Mutating a minibinder against a DUF7296 domain-containing protein

The target is a DUF7296 domain-containing protein, possibly just one domain of it: MLPVKIEGALWYEFDQNNSGGYFERDDFVSDVVFVQAMNADQAETIMRGMIDNADAWNWCECCGERWSFWRVRGYEVPTRYESPVTDGVDLYSRDGYILFHGLNGRTLKWSGKLDDTPTEIGRIEAGE

The starting binder is: SVFYEPDEPESDYPWKLEYTDKDGNEKTLYARKKLNYQLALKEAYNKVKEDNGGKAPEYYLYQRSIKTGDWLVTKIRPEEEQ

All structures and effects here are computed predictions, not experimental measurements.

The first step is Y37L/S65N. Binder Tyr37, on the helix, packs against target Ile46 and Leu103 and hydrogen bonds to the Leu103 backbone, while Ser65, on strand 3, hydrogen bonds to target Asp41. Predicted affinity falls sharply. Leu37 keeps the packing but has no side-chain donor, and Asn65 only grazes Asp41 and Thr45. Either lost hydrogen bond could be responsible. The starting binder remains the working design.

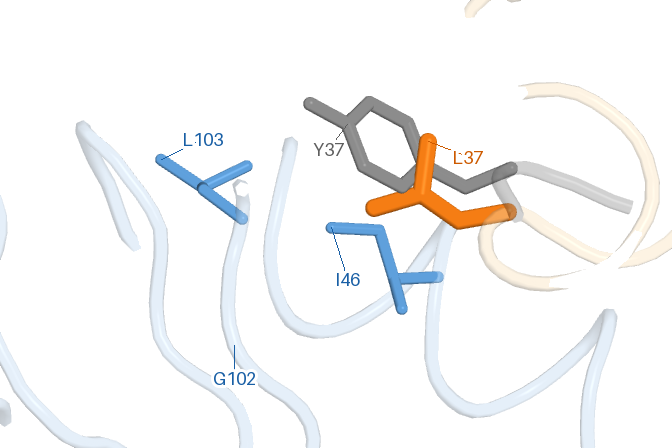
Y37L beside target Ile46 and Leu103, with the old side chain gray, the new one orange and target residues blue. Each close-up shows one of several predicted models, with close polar atoms joined by dashes; only those that persist from model to model count as bonds in the text.

Next comes Y45V/I66L. The binder's helical Tyr45 rests on target Ala126 and Gly127, and loop residue Ile66 lies against target Thr45 and Arg48, with a backbone hydrogen bond to Thr45. Predicted affinity barely moves, and neither mutation is kept. Leu66 preserves those interactions, while Val45 loses steady contact, suggesting that the tyrosine contributes little at this stage.

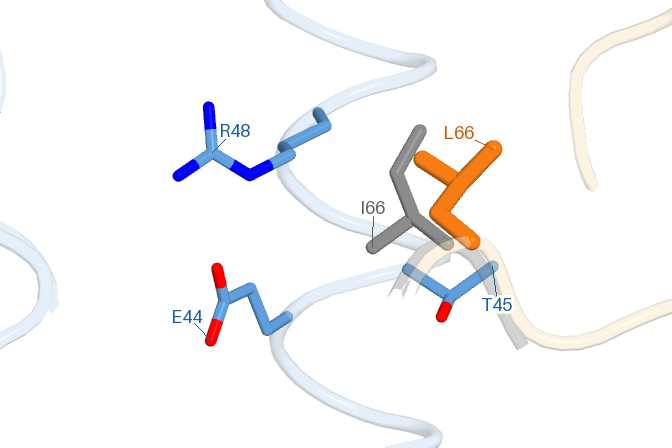
I66L with target Glu44, Thr45 and Arg48.

Y45F/P78K changes the same tyrosine along with a loop proline that has no steady target contact. Predicted affinity is about the same. Phe45 lies along target Glu125 through Glu128, and Lys78 brushes Gly127 and Glu128. Contact with this possibly flexible chain end seems worth little, and both mutations are dropped.

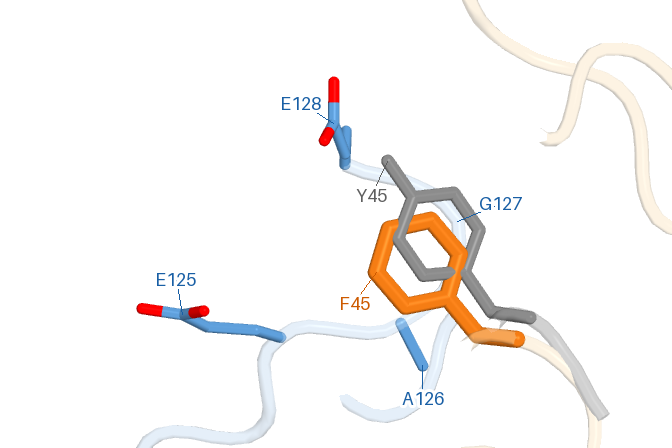
Y45F with target Glu125 through Glu128.

N36I replaces the loop residue just before the binder's helix, which touches target Gly49. Predicted affinity rises, and this becomes the working design. The pose shifts, and Ile36 packs against target Phe28 and Asn53. Binder Gln38 also reaches Phe28, leaves target Met50, and switches its hydrogen bond from Thr107 to His101. A nonpolar side chain probably suits the aromatic ring better than an amide, though the rearrangement may contribute too.

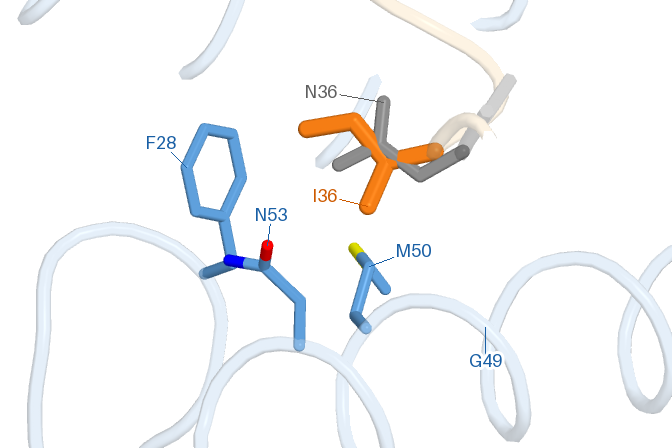
N36I with target Phe28, Gly49, Met50 and Asn53.

S65V alters the serine that hydrogen bonds to target Asp41, this time alone. There is a large fall in predicted affinity, so the serine stays. Val65 touches Asp41 but cannot donate to its carboxylate, and binder Gln38 and Leu72 lose contact with target Phe28 and Thr45, respectively. Together with the asparagine variant, this suggests that a small hydroxyl fits here particularly well.

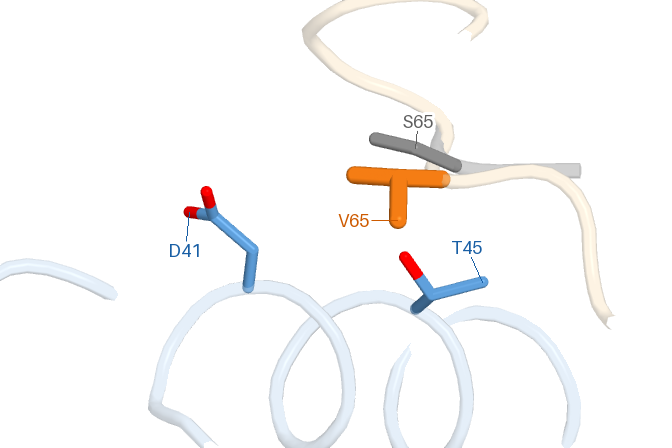
S65V with target Asp41 and Thr45.

In K34R/E43F, the binder's loop lysine only skims target Glu128, and its helical glutamate has no steady partner. Predicted affinity holds level. Arg34 grazes target Asp52, Phe43 meets Glu128, and binder Lys42 gains a salt bridge to Glu125. These contacts may be too exposed to matter, and the pair is set aside.

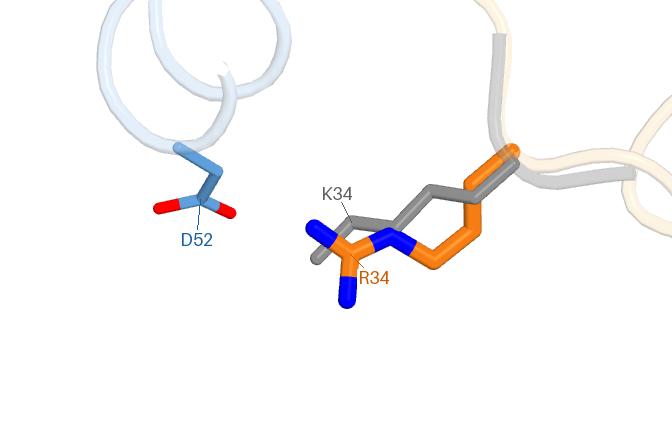
K34R near target Asp52.

E79W puts a large aromatic at a binder loop position with no steady target contact. Predicted affinity is essentially unchanged, and Glu79 stays. Trp79 packs against target Ile6 and Asn104 in a shifted pose; the contacts do not explain why this brings no gain.

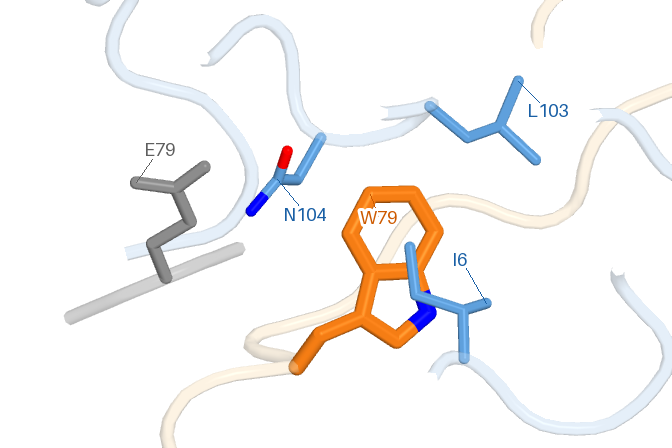
E79W with target Ile6, Leu103 and Asn104, the old binder overlaid on the new pose.

K33E reverses the charge of another binder loop residue that makes no lasting contact. Predicted affinity stays put. Glu33 finds no partner either, so the charge here probably matters little, and the mutation is not kept.

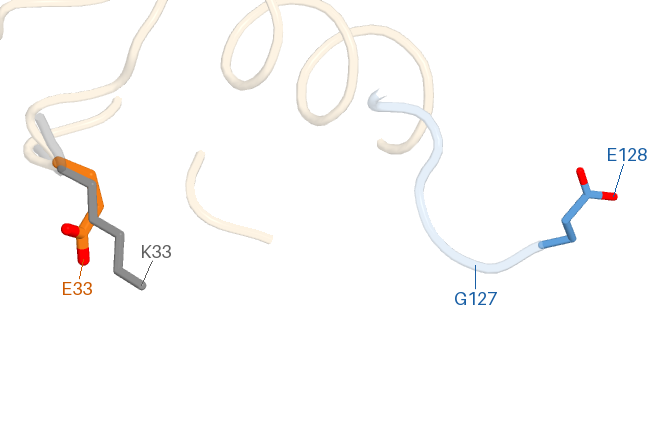
K33E, shown with target Gly127 and Glu128.

Y37W/R77I changes the tyrosine on target Ile46 and Leu103, plus a loop arginine with no steady contact. Predicted affinity rises, and both mutations join N36I in the working design. Trp37 retains the packing and the hydrogen bond to the Leu103 backbone, which its indole NH can supply. Ile77 packs against target Lys5 and Glu7 and forms a backbone-to-backbone hydrogen bond with Lys5. Binder Leu41 gains target Leu2, and Tyr45 gains Pro3 and Val4, while binder Gln38 and Thr74 let go of Gly105 and Leu103. Engaging the target's N-terminal segment plausibly explains the gain, but neither mutation can be credited alone.

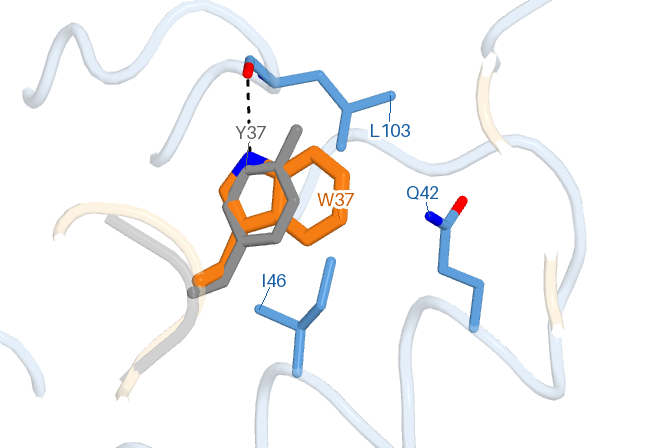
Y37W with target Gln42, Ile46 and Leu103.

I66E places a charge where isoleucine contacts target Thr45 and Arg48. Little happens to predicted affinity, and Ile66 is retained. Glu66 keeps the packing and backbone hydrogen bond, although it sits near the like-charged target Asp52 and binder Lys67 loses its packing on Glu44. As with leucine, the backbone interaction may matter more than the side chain.

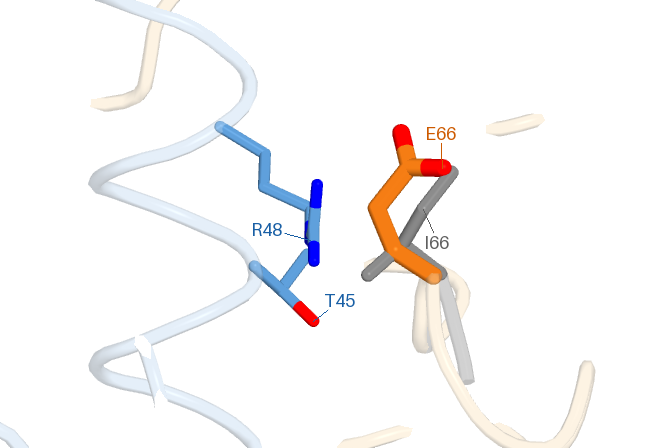
I66E with target Thr45 and Arg48.

L41V shortens a binder helix residue touching target Leu2 and Asn104. Predicted affinity is much the same, so the working design stands. Val41 keeps Leu2 but loses Asn104, and binder Gln38 regains Gly105. The Asn104 contact appears dispensable.

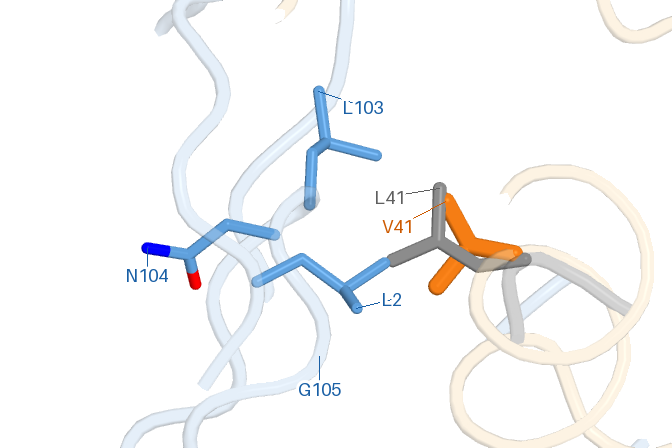
L41V with target Leu2 and Asn104.

I36M replaces the isoleucine now nestled against target Phe28, Met50 and Asn53. There is no real change in predicted affinity. Met36 reaches the same residues, suggesting that nonpolar character counts for more than exact shape. Ile36 stays.

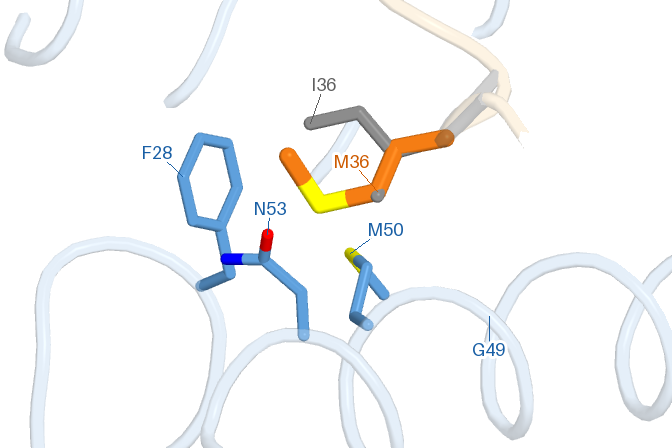
I36M with target Phe28, Met50 and Asn53.

K42F/I77D changes a helical lysine lying on target Ile124 and Glu128, and the isoleucine paired with target Lys5 and touching Glu7. Predicted affinity falls, and the pair is discarded. Phe42 contacts Ile124 and Glu125, but Asp77 has no steady contact. Binder Tyr45 and Ile76 also lose target Val4 and Ile6, and Gln38 loses Phe28. Repulsion between Asp77 and Glu7 could loosen the N-terminal segment, although K42F may share the blame.

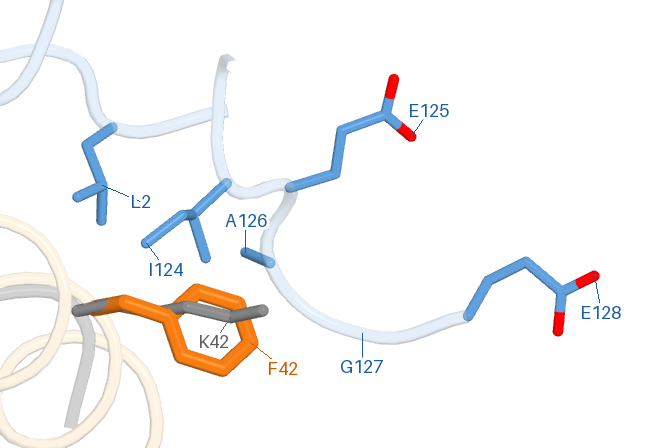
K42F with target Ile124, Glu125 and Glu128.

W37M/T74V replaces the tryptophan that packs on target Ile46 and bonds to the Leu103 backbone, and a strand 4 threonine that touches target Ile6 and hydrogen bonds to Gln42. Predicted affinity falls steeply, and neither is carried forward. The complex cannot be modelled reliably, so the new contacts are unknown. Losing hydrogen bonding at both positions is a plausible cause, but their shares cannot be separated.

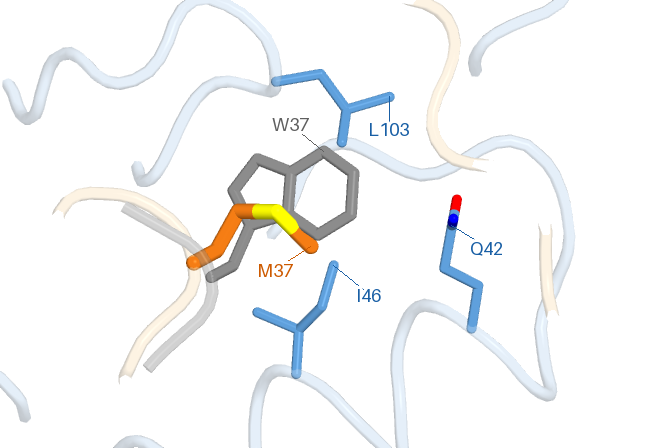
W37M with target Gln42, Ile46 and Leu103.

L72M changes a binder strand 4 leucine resting on target Asp41 and Gln42. Predicted affinity remains about level, and the leucine stays. Met72 keeps those contacts and adds Thr45, so a flexible side chain of similar size apparently fits as well.

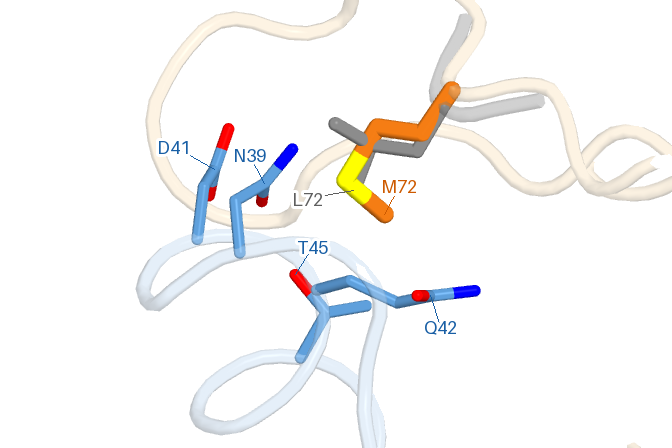
L72M with target Asp41, Gln42 and Thr45.

L72Y puts a ring in place of that same leucine on Asp41 and Gln42. Predicted affinity falls a long way, and the mutation is dropped. Tyr72 packs against and hydrogen bonds to Asp41 but loses Gln42, while binder Gln38 comes off target Phe28. The rigid ring is probably too bulky here, a cost the new hydrogen bond does not repay.

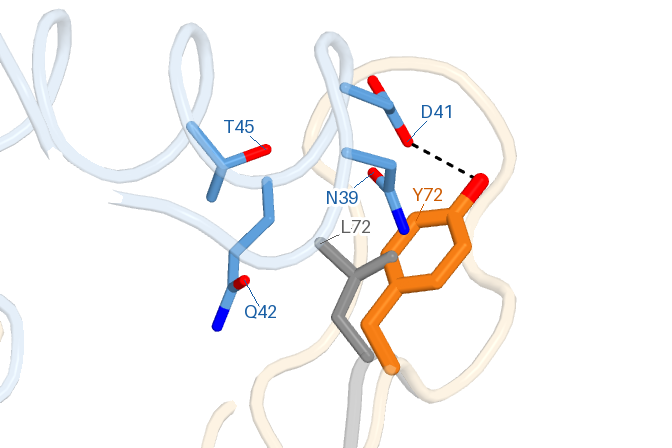
L72Y with target Asp41, Gln42 and Thr45.

I76Q replaces a binder strand 4 isoleucine packed against target Val4 and Ile6. Predicted affinity falls, leaving the working design as it was. Gln76 only brushes target Leu103, binder Leu41 loses target Leu2, and Tyr45 loses Leu2 and Pro3. The polar amide likely breaks up a hydrophobic cluster holding the target's N-terminal segment.

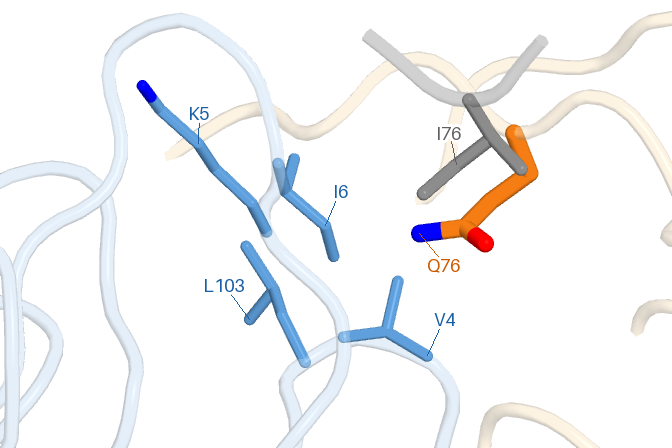
I76Q with target Val4, Ile6 and Leu103.

The best design overall carries N36I/Y37W/R77I, with a confidently modelled interface and predicted affinity far above the start: SVFYEPDEPESDYPWKLEYTDKDGNEKTLYARKKLIWQLALKEAYNKVKEDNGGKAPEYYLYQRSIKTGDWLVTKIIPEEEQ

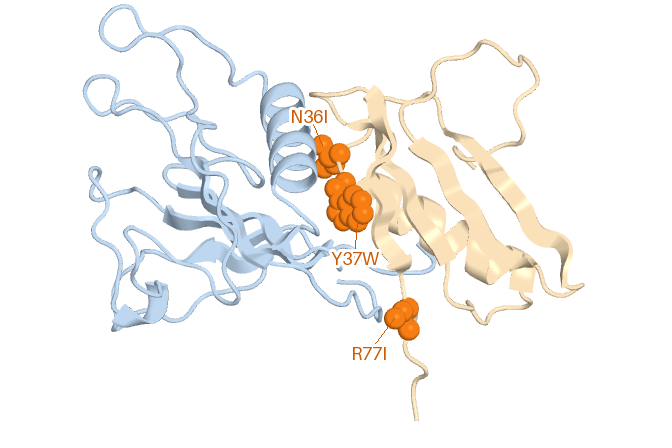
The final complex, with the target pale blue, the binder pale orange and side chains that differ from the start as orange spheres.

For this target, the predictions favor a nonpolar residue at binder position 36, Ile or Met, against target Phe28 and Met50. At binder 37 they favor an aromatic donor that covers Ile46 and bonds to the Leu103 backbone, and at 74 a threonine bonded to Gln42, although those positions were only changed in pairs. Target Asp41 is best met by serine at binder 65, with Leu or Met at 72. Isoleucines at binder 76 and 77 suit the target's N-terminal segment, providing packing and backbone pairing.

Binder positions 33 and 66 look tolerant, and extra contacts with the target's C-terminal tail bring no predicted gain. The predictions argue against valine at 65, a bulky ring at 72 and a polar side chain at 76, and, less certainly, against an acid at 77 or removing the donors at 37 and 74.